Client: The target is the lytic transglycosylase catalytic protein from Leptonema: MNKNGRRTLKRGILTLTGLTAAGMMDMPEPARLTDPDQWFSKEQTLAHPDHDLLVTHIRAMNPKIEPGEDERLARIILKESAMLRVPATARIDGQPVDPVLFVTAVIETESSFDRKAVSSADARGYMQVMPATLLWIRDRSQMAVDPADIHETEVNLMLGVHYLSFLFDEFQDPALVALAYNAGPGNLRRGFYDPRYWMKVQRFYRTLKKKKAS

The starting minibinder is: MLTEKRKTIEINGKPVDIHVVMENGSEEELEKLADEVEEELEKLEGNEEFEDVRFRVMVILDDEGELTIPFIPENPEDYEIMQKLKKKFLKKFS

In silico complex, binder last:
């Protein structure tokens, strides 16, 4: 993900406007990807062994998080991390990558679990998604995403995790994936990257892994 | 506290960039690690598998003593060869 991305509004409104005008009478609006209650059950996430770990960690790291958002974020991390493409050979500290912990560590690195984070380069939300990256993903994958929803928890994580999967396909190594997420894949290949970013992700990942083993 | 060193060497007529990073390492320890990485890379001279491969290597030694050694090929199709190199380096340096 390159932090120099552009913001562009897409014409997804035409399709939504047509259906919404009719739906304002009697038809329901199309479900948005940002509606976690429509896409992921609470019971499924409560049964996940990492659920309580994530909620507790998120609250500890962002004590100002809005009521209910800590549980919503944890639920969406679990859902979206299941979609992360991680090569079977990928290792952190000699162990297979845990997608839940890796995604959580990236979120912590990017935003400290602040849904409203905006960087000076216009990177947005939990995973600091650039608007240009959103548009690139939408056009490439035909994903039904409204750029106005970039701060919505499910949209932001879906975009960020999709981009991480793209980077895993290209680089396979988690350290390279993290560095490319921060600097952009082209910059990484040219040597324009900051090792501190990976060390921060790795440190957060280790902290979570230790907490999970307790 | 990070210490870092970058160096470019030539392998099979191609530049190879080395980036060594140590957390809480002395300048002497950094130089020693960089020299060891260079010596291991120099063994690739004359190796047919690496004649047309340009890459960058990072060697990151953290404060827990763990090594991260990512290889960055210039060409993505060389990733499989980079994985072979990574396994060799991890065995040597771990």
């Amino acid at each position: 993900m390159n932090k120099n991305g552009r913001r562009t509004l897409k014409r997804g409104i035409l399709t939504l406007t047509g259906l919404t005008a009719a739906g304002m009478m009697d038809m329901p609006e199309p479900a948005r990807l940002t509606d976690p209650d429509q896409w992921f059950s609470k019971e499924q996430t409560l049964a996940h062994p990492d659920h309580d770990l994530l909620v507790t960690h998120i609250r500890a790291m962002n004590p100002k998080i809005e009521p209910g958002e800590d549980e919503r974020l944890a639920r969406i991390i679990l859902k979206e991390s299941a979609m992360l493409r991680v090569p079977a050979t990928a290792r952190i500290d000699g162990q297979p990558v845990d997608p839940v912990l890796f995604v959580t560590a990236v979120i912590e690195t990017e935003s400290s679990f602040d849904r409203k984070a905006v960087s000076s380069a216009d990177a947005r939300g939990y995973m600091q998604v650039m608007p240009a990256t959103l548009l690139w993903i939408r056009d490439r994958s035909q994903m039904a995403v409204d750029p106005a929803d970039i701060h919505e928890t499910e949209v932001n994580l879906m975009l960020g995790v999709h981009y991480l999967s793209f980077l895993f396909d290209e680089f396979q190594d988690p350290a390279l994936v993290a560095l490319a997420y921060n600097a952009g894949p082209g910059n990484l290949r040219r040597g324009f990257y900051d090792p501190r970013y990976w060390m921060k992700v790795q440190r957060f990942y280790r902290t979570l892994k230790k907490k999970k083993a307790s | 506290m990070l210490t870092e060193k970058r160096k470019t060497i030539e392998i099979n007529g191609k530049p190879v960039d080395i980036h060594v990073v140590m957390e809480n390492g002395s300048e002497e320890e950094l130089e020693k690690l960089a020299d060891e990485v260079e010596e291991e890379l120099e063994k690739l001279e004359g190796n047919e598998e690496f004649e047309d491969v340009r890459f960058r290597v990072m060697v990151i030694l953290d404060d827990e003593g763990e090594l991260t050694i990512p290889f960055i090929p210039e060409n993505p199709e060389d990733y499989e060869i980079m994985q072979k190199l990574k396994k060799k380096f991890l065995k040597k340096f771990s």

Consultant: Every structure and binding verdict here is a prediction from a modelled interface, not a measurement.

Client: Are the binder substitutions R56E, I60M and N75Y neutral for binding?

Consultant: No, they are predicted to be detrimental, so the parent stays. M60 reaches more of the target, and Y75 grazes target R189. However, E56 trades arginine's hydrogen bond to the target's R190 backbone for one to Y193, possibly a poor exchange.

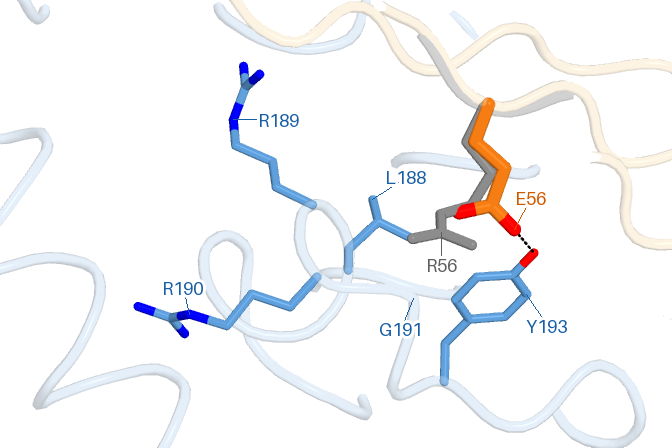
R56E near target R190, G191 and Y193, with the old side chain gray, the new orange and target residues blue. Throughout, dashed lines are the polar contacts of just the one model drawn; the text counts only contacts that most of the models share.

Client: Would M22L, Y79N and Q83D compromise the hold?

Consultant: Unlikely; the predicted hold is similar, and the parent stays. N79 replaces packing against target F171 and Q172 with a hydrogen bond to the target's E170 backbone, which may compensate. Neither L22 nor D83 makes lasting contact.

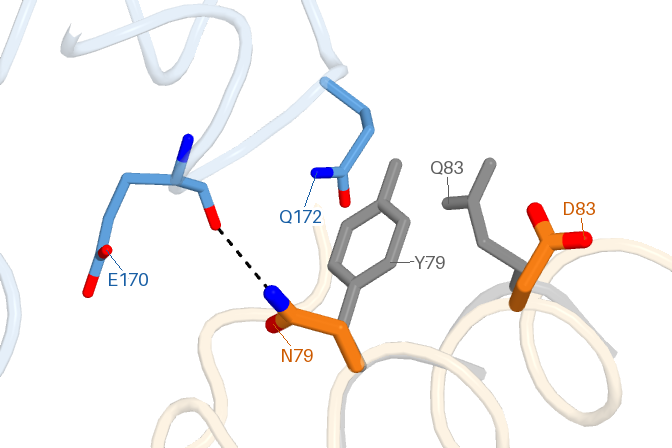
Y79N and Q83D near target E170 and Q172, with the old binder overlaid on the new pose.

Client: Would E23D and E66D tighten or loosen the grip?

Consultant: Loosen it, in the model, so both are dropped. D66 gains a salt bridge to target R206 but remains near the negative target D93. The shorter D23 loses its bridge to target R203, suggesting that reach matters there.

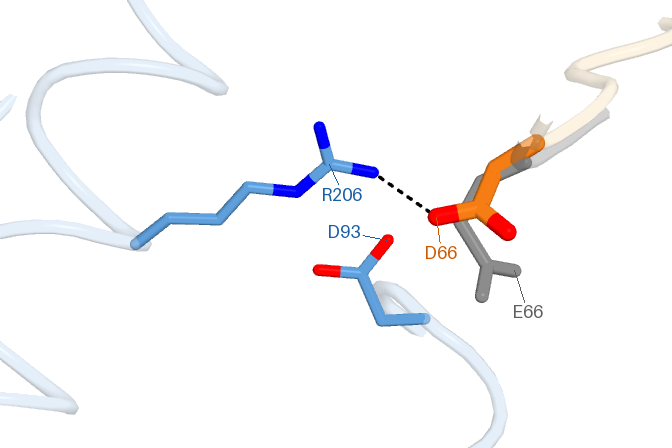
E66D beside target D93 and R206.

Client: Could E66Q and P76K give a tighter hold?

Consultant: Yes, a tighter hold is predicted, and this becomes the parent. Neutral Q66 rests against target D93, presumably relieving repulsion. Where proline leaned on target R189, K76 forms a salt bridge with target E170. Either substitution could be responsible.

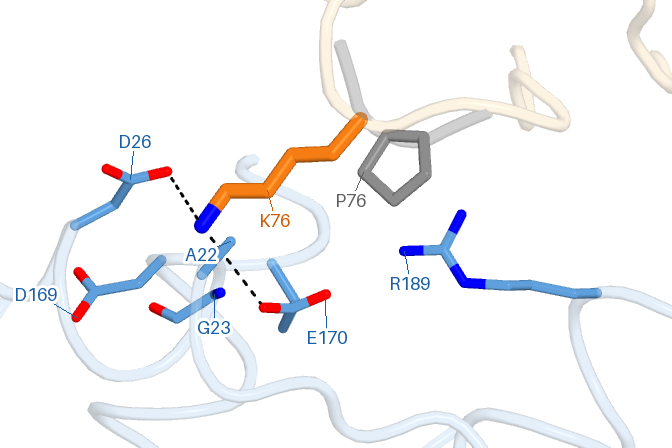
P76K near target D169, E170 and R189.

Client: Are V21L and D62S neutral?

Consultant: No, they are predicted to be very detrimental, and neither is kept. L21 meets target P195 as valine did, but S62 gives up the salt bridge to target R206. Binder E64 also stops packing there, so weaker engagement of that arginine is a plausible cause.

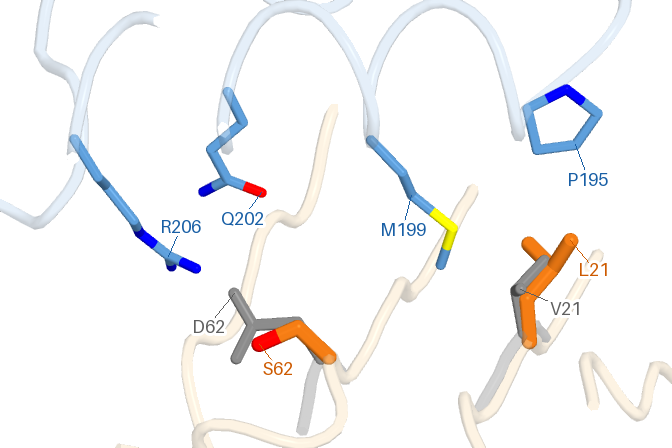
D62S and V21L near target P195 and R206.

Client: Would E4D, I60V, D62R and Q66M compromise the hold?

Consultant: Yes, severely, by prediction; the parent stays. V60 and M66 still pack against the target, but D4 loses a salt bridge to target R196, and R62 confronts target R206 with another positive charge. The binder shifts, and its K76 bridge breaks too.

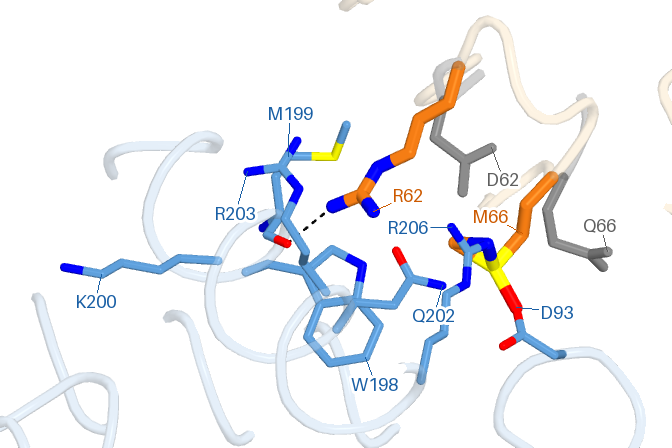
D62R and Q66M near target D93 and R206.

Client: Would G25A, M58L and N75D tighten or loosen the grip?

Consultant: Tighten it, the model says, and all three carry forward. L58 keeps methionine's contact with target Y193 but leaves target L179. Binder positions 25 and 75 have no stable contact before or after, so the contacts don't explain this gain.

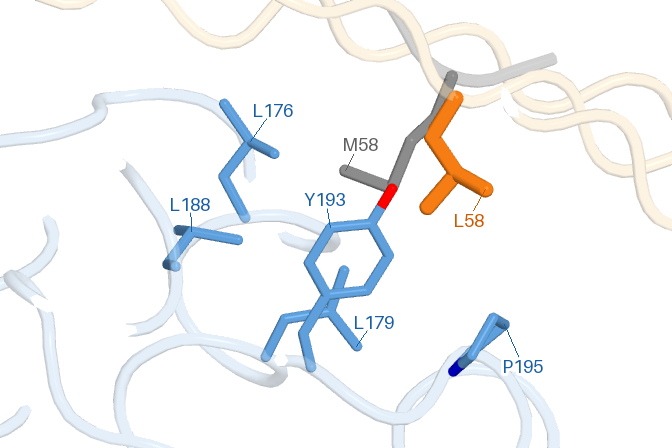
M58L near target L179 and Y193.

Client: Could H19L, R56L and Y79K give a tighter hold?

Consultant: No, a far looser one is expected, so the parent stays. No reliable bound arrangement emerges, leaving the new contacts unknown. In the parent, H19 hydrogen-bonds to target Y193, and R56 to the backbone of target R189 and R190. Leucine side chains can do neither. The ring resting on target E170 and F171 also disappears.

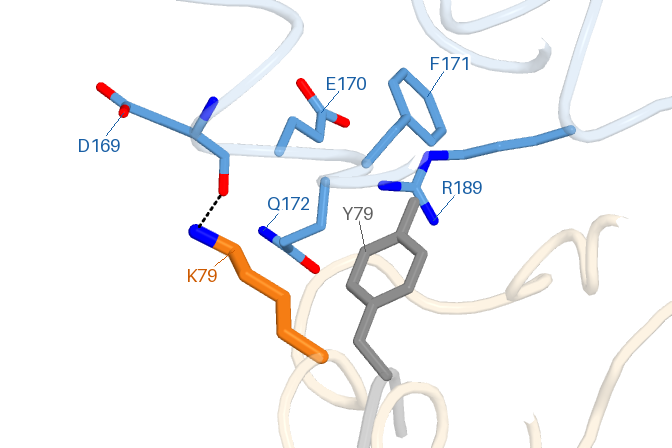
Y79K with target E170, F171 and Q172.

Client: Is a round of E4H, D62E, K76R and Y79W neutral?

Consultant: No, predicted binding is much worse, and the set is dropped. W79 packs broadly and E62 still pairs with target R206, but binder E64 loses its bridge there. R76 also loses the bridge to target E170, while H4 sits clear. The added packing apparently cannot repay those losses.

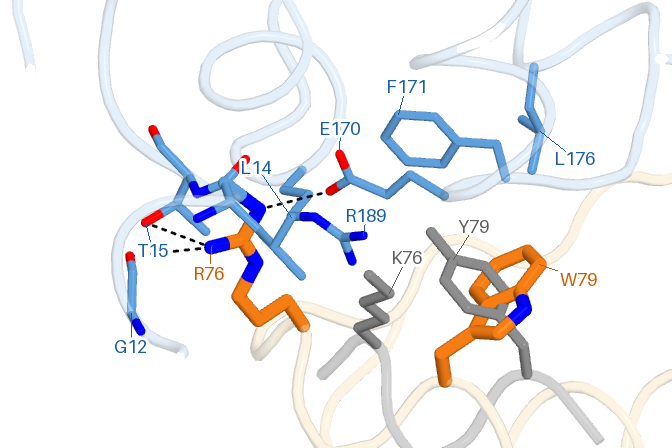
K76R and Y79W near target E170, F171 and L176.

Client: Would R6Y, T68H and P73Q compromise the hold?

Consultant: Yes, badly, in the prediction, so none is kept. H68 gains a hydrogen bond to target D173, and Q73 only brushes the surface. The cost may lie in losing binder R6's hydrogen bond to the target's G191 backbone, along with binder Y79's packing against target F171.

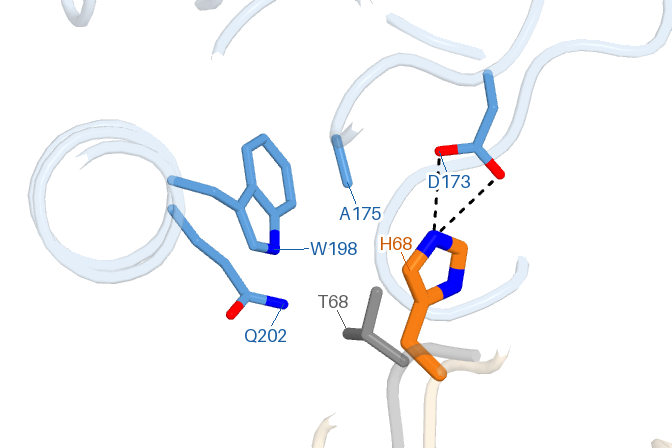
T68H near target D173, A175 and W198.

Client: Would E4Q, L58Y, E64N and Q66E tighten or loosen the grip?

Consultant: Loosen it greatly, as modelled; the parent stays. N64 forfeits salt bridges to target R206 and K210. E66 picks up target R206 but puts negative charge back beside target D93, and Q4 loses only a faint contact. Y58 hydrogen-bonds to the target's L188 backbone, though its bulk may disturb binder H19 and R56, which both lose some packing.

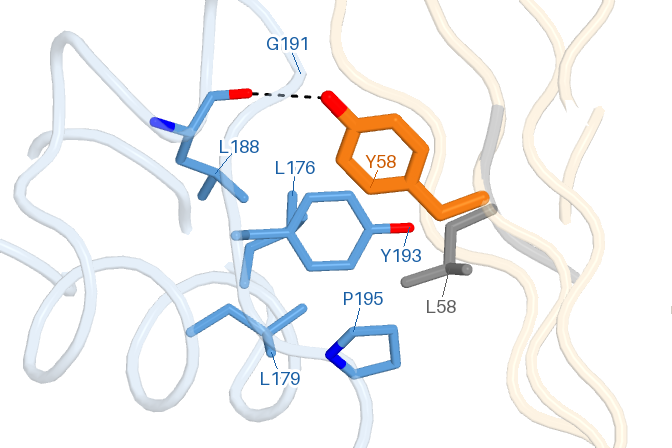
L58Y near target L188 and Y193.

Client: Could R6M, H19T and I60Q give a tighter hold?

Consultant: No, the computed hold is far looser, and they are discarded. Hydrogen bonds from binder R6 to target G191 and from binder H19 to target Y193 both vanish. Q60 adds contact with target W198, but places a polar amide against largely nonpolar side chains.

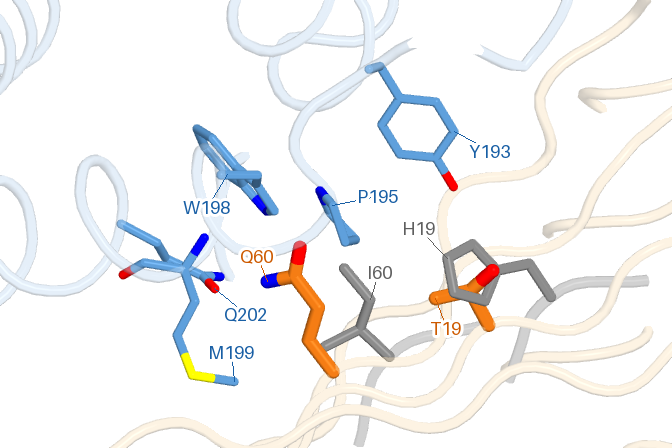
I60Q and H19T near target Y193, P195, W198 and M199.

Client: Are V21I, I72Y and K76R neutral?

Consultant: No, they are predicted to be strongly detrimental, leaving the parent unchanged. I21 still meets target P195. Y72 leaves target L188 and Y193 for target F171 and R189, while binder R56 loses its bond to the target's R190 backbone. R76 again fails to pair with target E170, suggesting that charge alone is not enough.

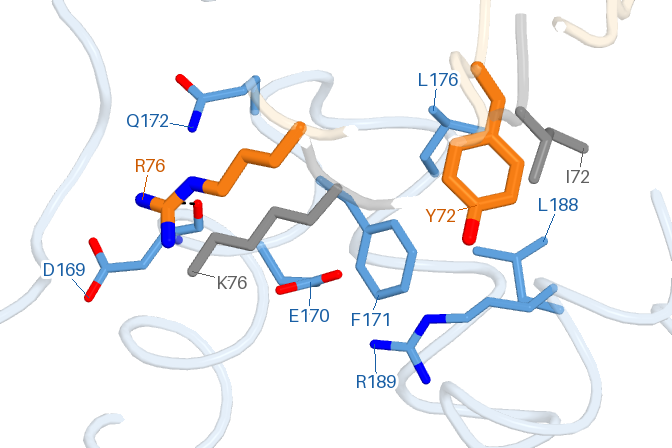
I72Y and K76R near target E170, F171 and R189.

Client: Would P70S and Y79F compromise the hold?

Consultant: Unlikely; the modelled hold is about the same, so the parent stays. S70 keeps contact with target L176 and adds a hydrogen bond to target D173. F79 moves from target E170 and F171 to Q172, and binder K76 loses its salt bridge, perhaps cancelling the gain.

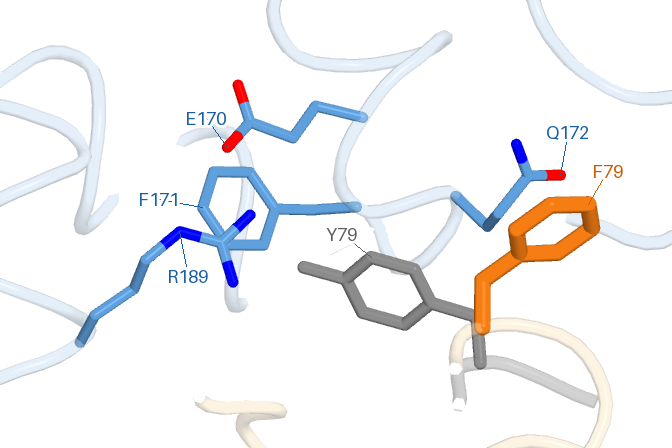
Y79F near target E170, F171 and Q172.

Client: Would P70S, I72T, Y79F and M82F tighten or loosen the grip?

Consultant: Tighten it, by prediction, making this the parent. S70 again bonds to target D173, but now F79 lies against target F171, Q172 and L176, and binder K76 keeps its bridge. T72 leaves target L176, L188 and Y193 for F171, and binder T68 gains a hydrogen bond to target W198. The previous round implies that I72T, M82F or both make the difference. F82 has no lasting target contact; the smaller T72 may let F79 settle.

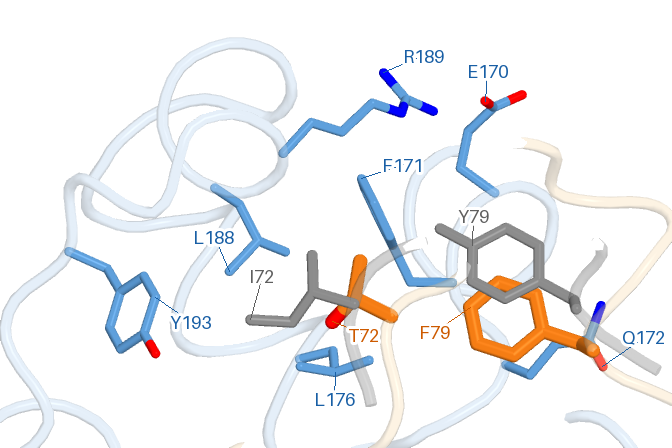
Y79F and I72T near target F171, Q172 and L176.

Client: Could I60A and F79I give a tighter hold?

Consultant: No, the predicted hold stays similar, and the parent is retained. A60 no longer reaches target M199, and I79 loses target L176. New contacts from binder E64 to target K210 and binder Q66 to target D93 may offset this.

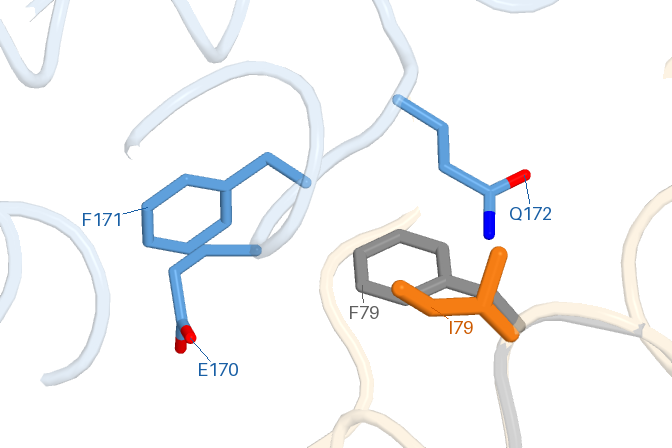
F79I near target F171 and Q172, with the old binder overlaid on the new pose.

Client: Which design comes out best?

Consultant: The one carrying G25A, M58L, E66Q, P70S, I72T, N75D, P76K, Y79F and M82F. Its interface is confidently modelled, and its predicted binding is far better than at the start: MLTEKRKTIEINGKPVDIHVVMENASEEELEKLADEVEEELEKLEGNEEFEDVRFRVLVILDDEGQLTISFTPEDKEDFEIFQKLKKKFLKKFS

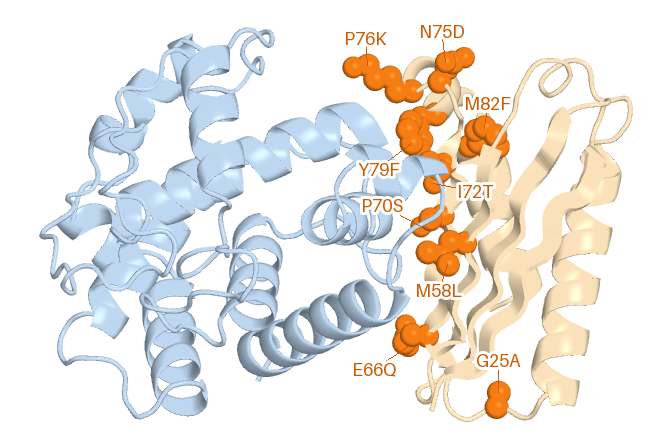
The final complex, with the target pale blue, the binder pale orange and substituted side chains as orange spheres.

Client: What does this target want from a binder?

Consultant: The predictions favor matched charges: binder E23 facing target R203, binder D62 and E64 facing target R206, and lysines at binder 76 and 86 facing target E170 and D173. Neutral glutamine suits binder 66, near target D93.

They also favor keeping binder R6, H19 and R56, which hydrogen-bond along the target's R189 to Y193 stretch. Packing comes from binder L58 on target Y193, and from a small T72 and nonpolar F79 around target F171. The hydroxyls of binder T68 and S70 add hydrogen bonds.

Designs fare worse when they shorten binder E23, remove the acids at 62 or 64, put arginine at 76, or put tyrosine at 58 or 72. Because the substitutions come in groups, each of these preferences is an inference.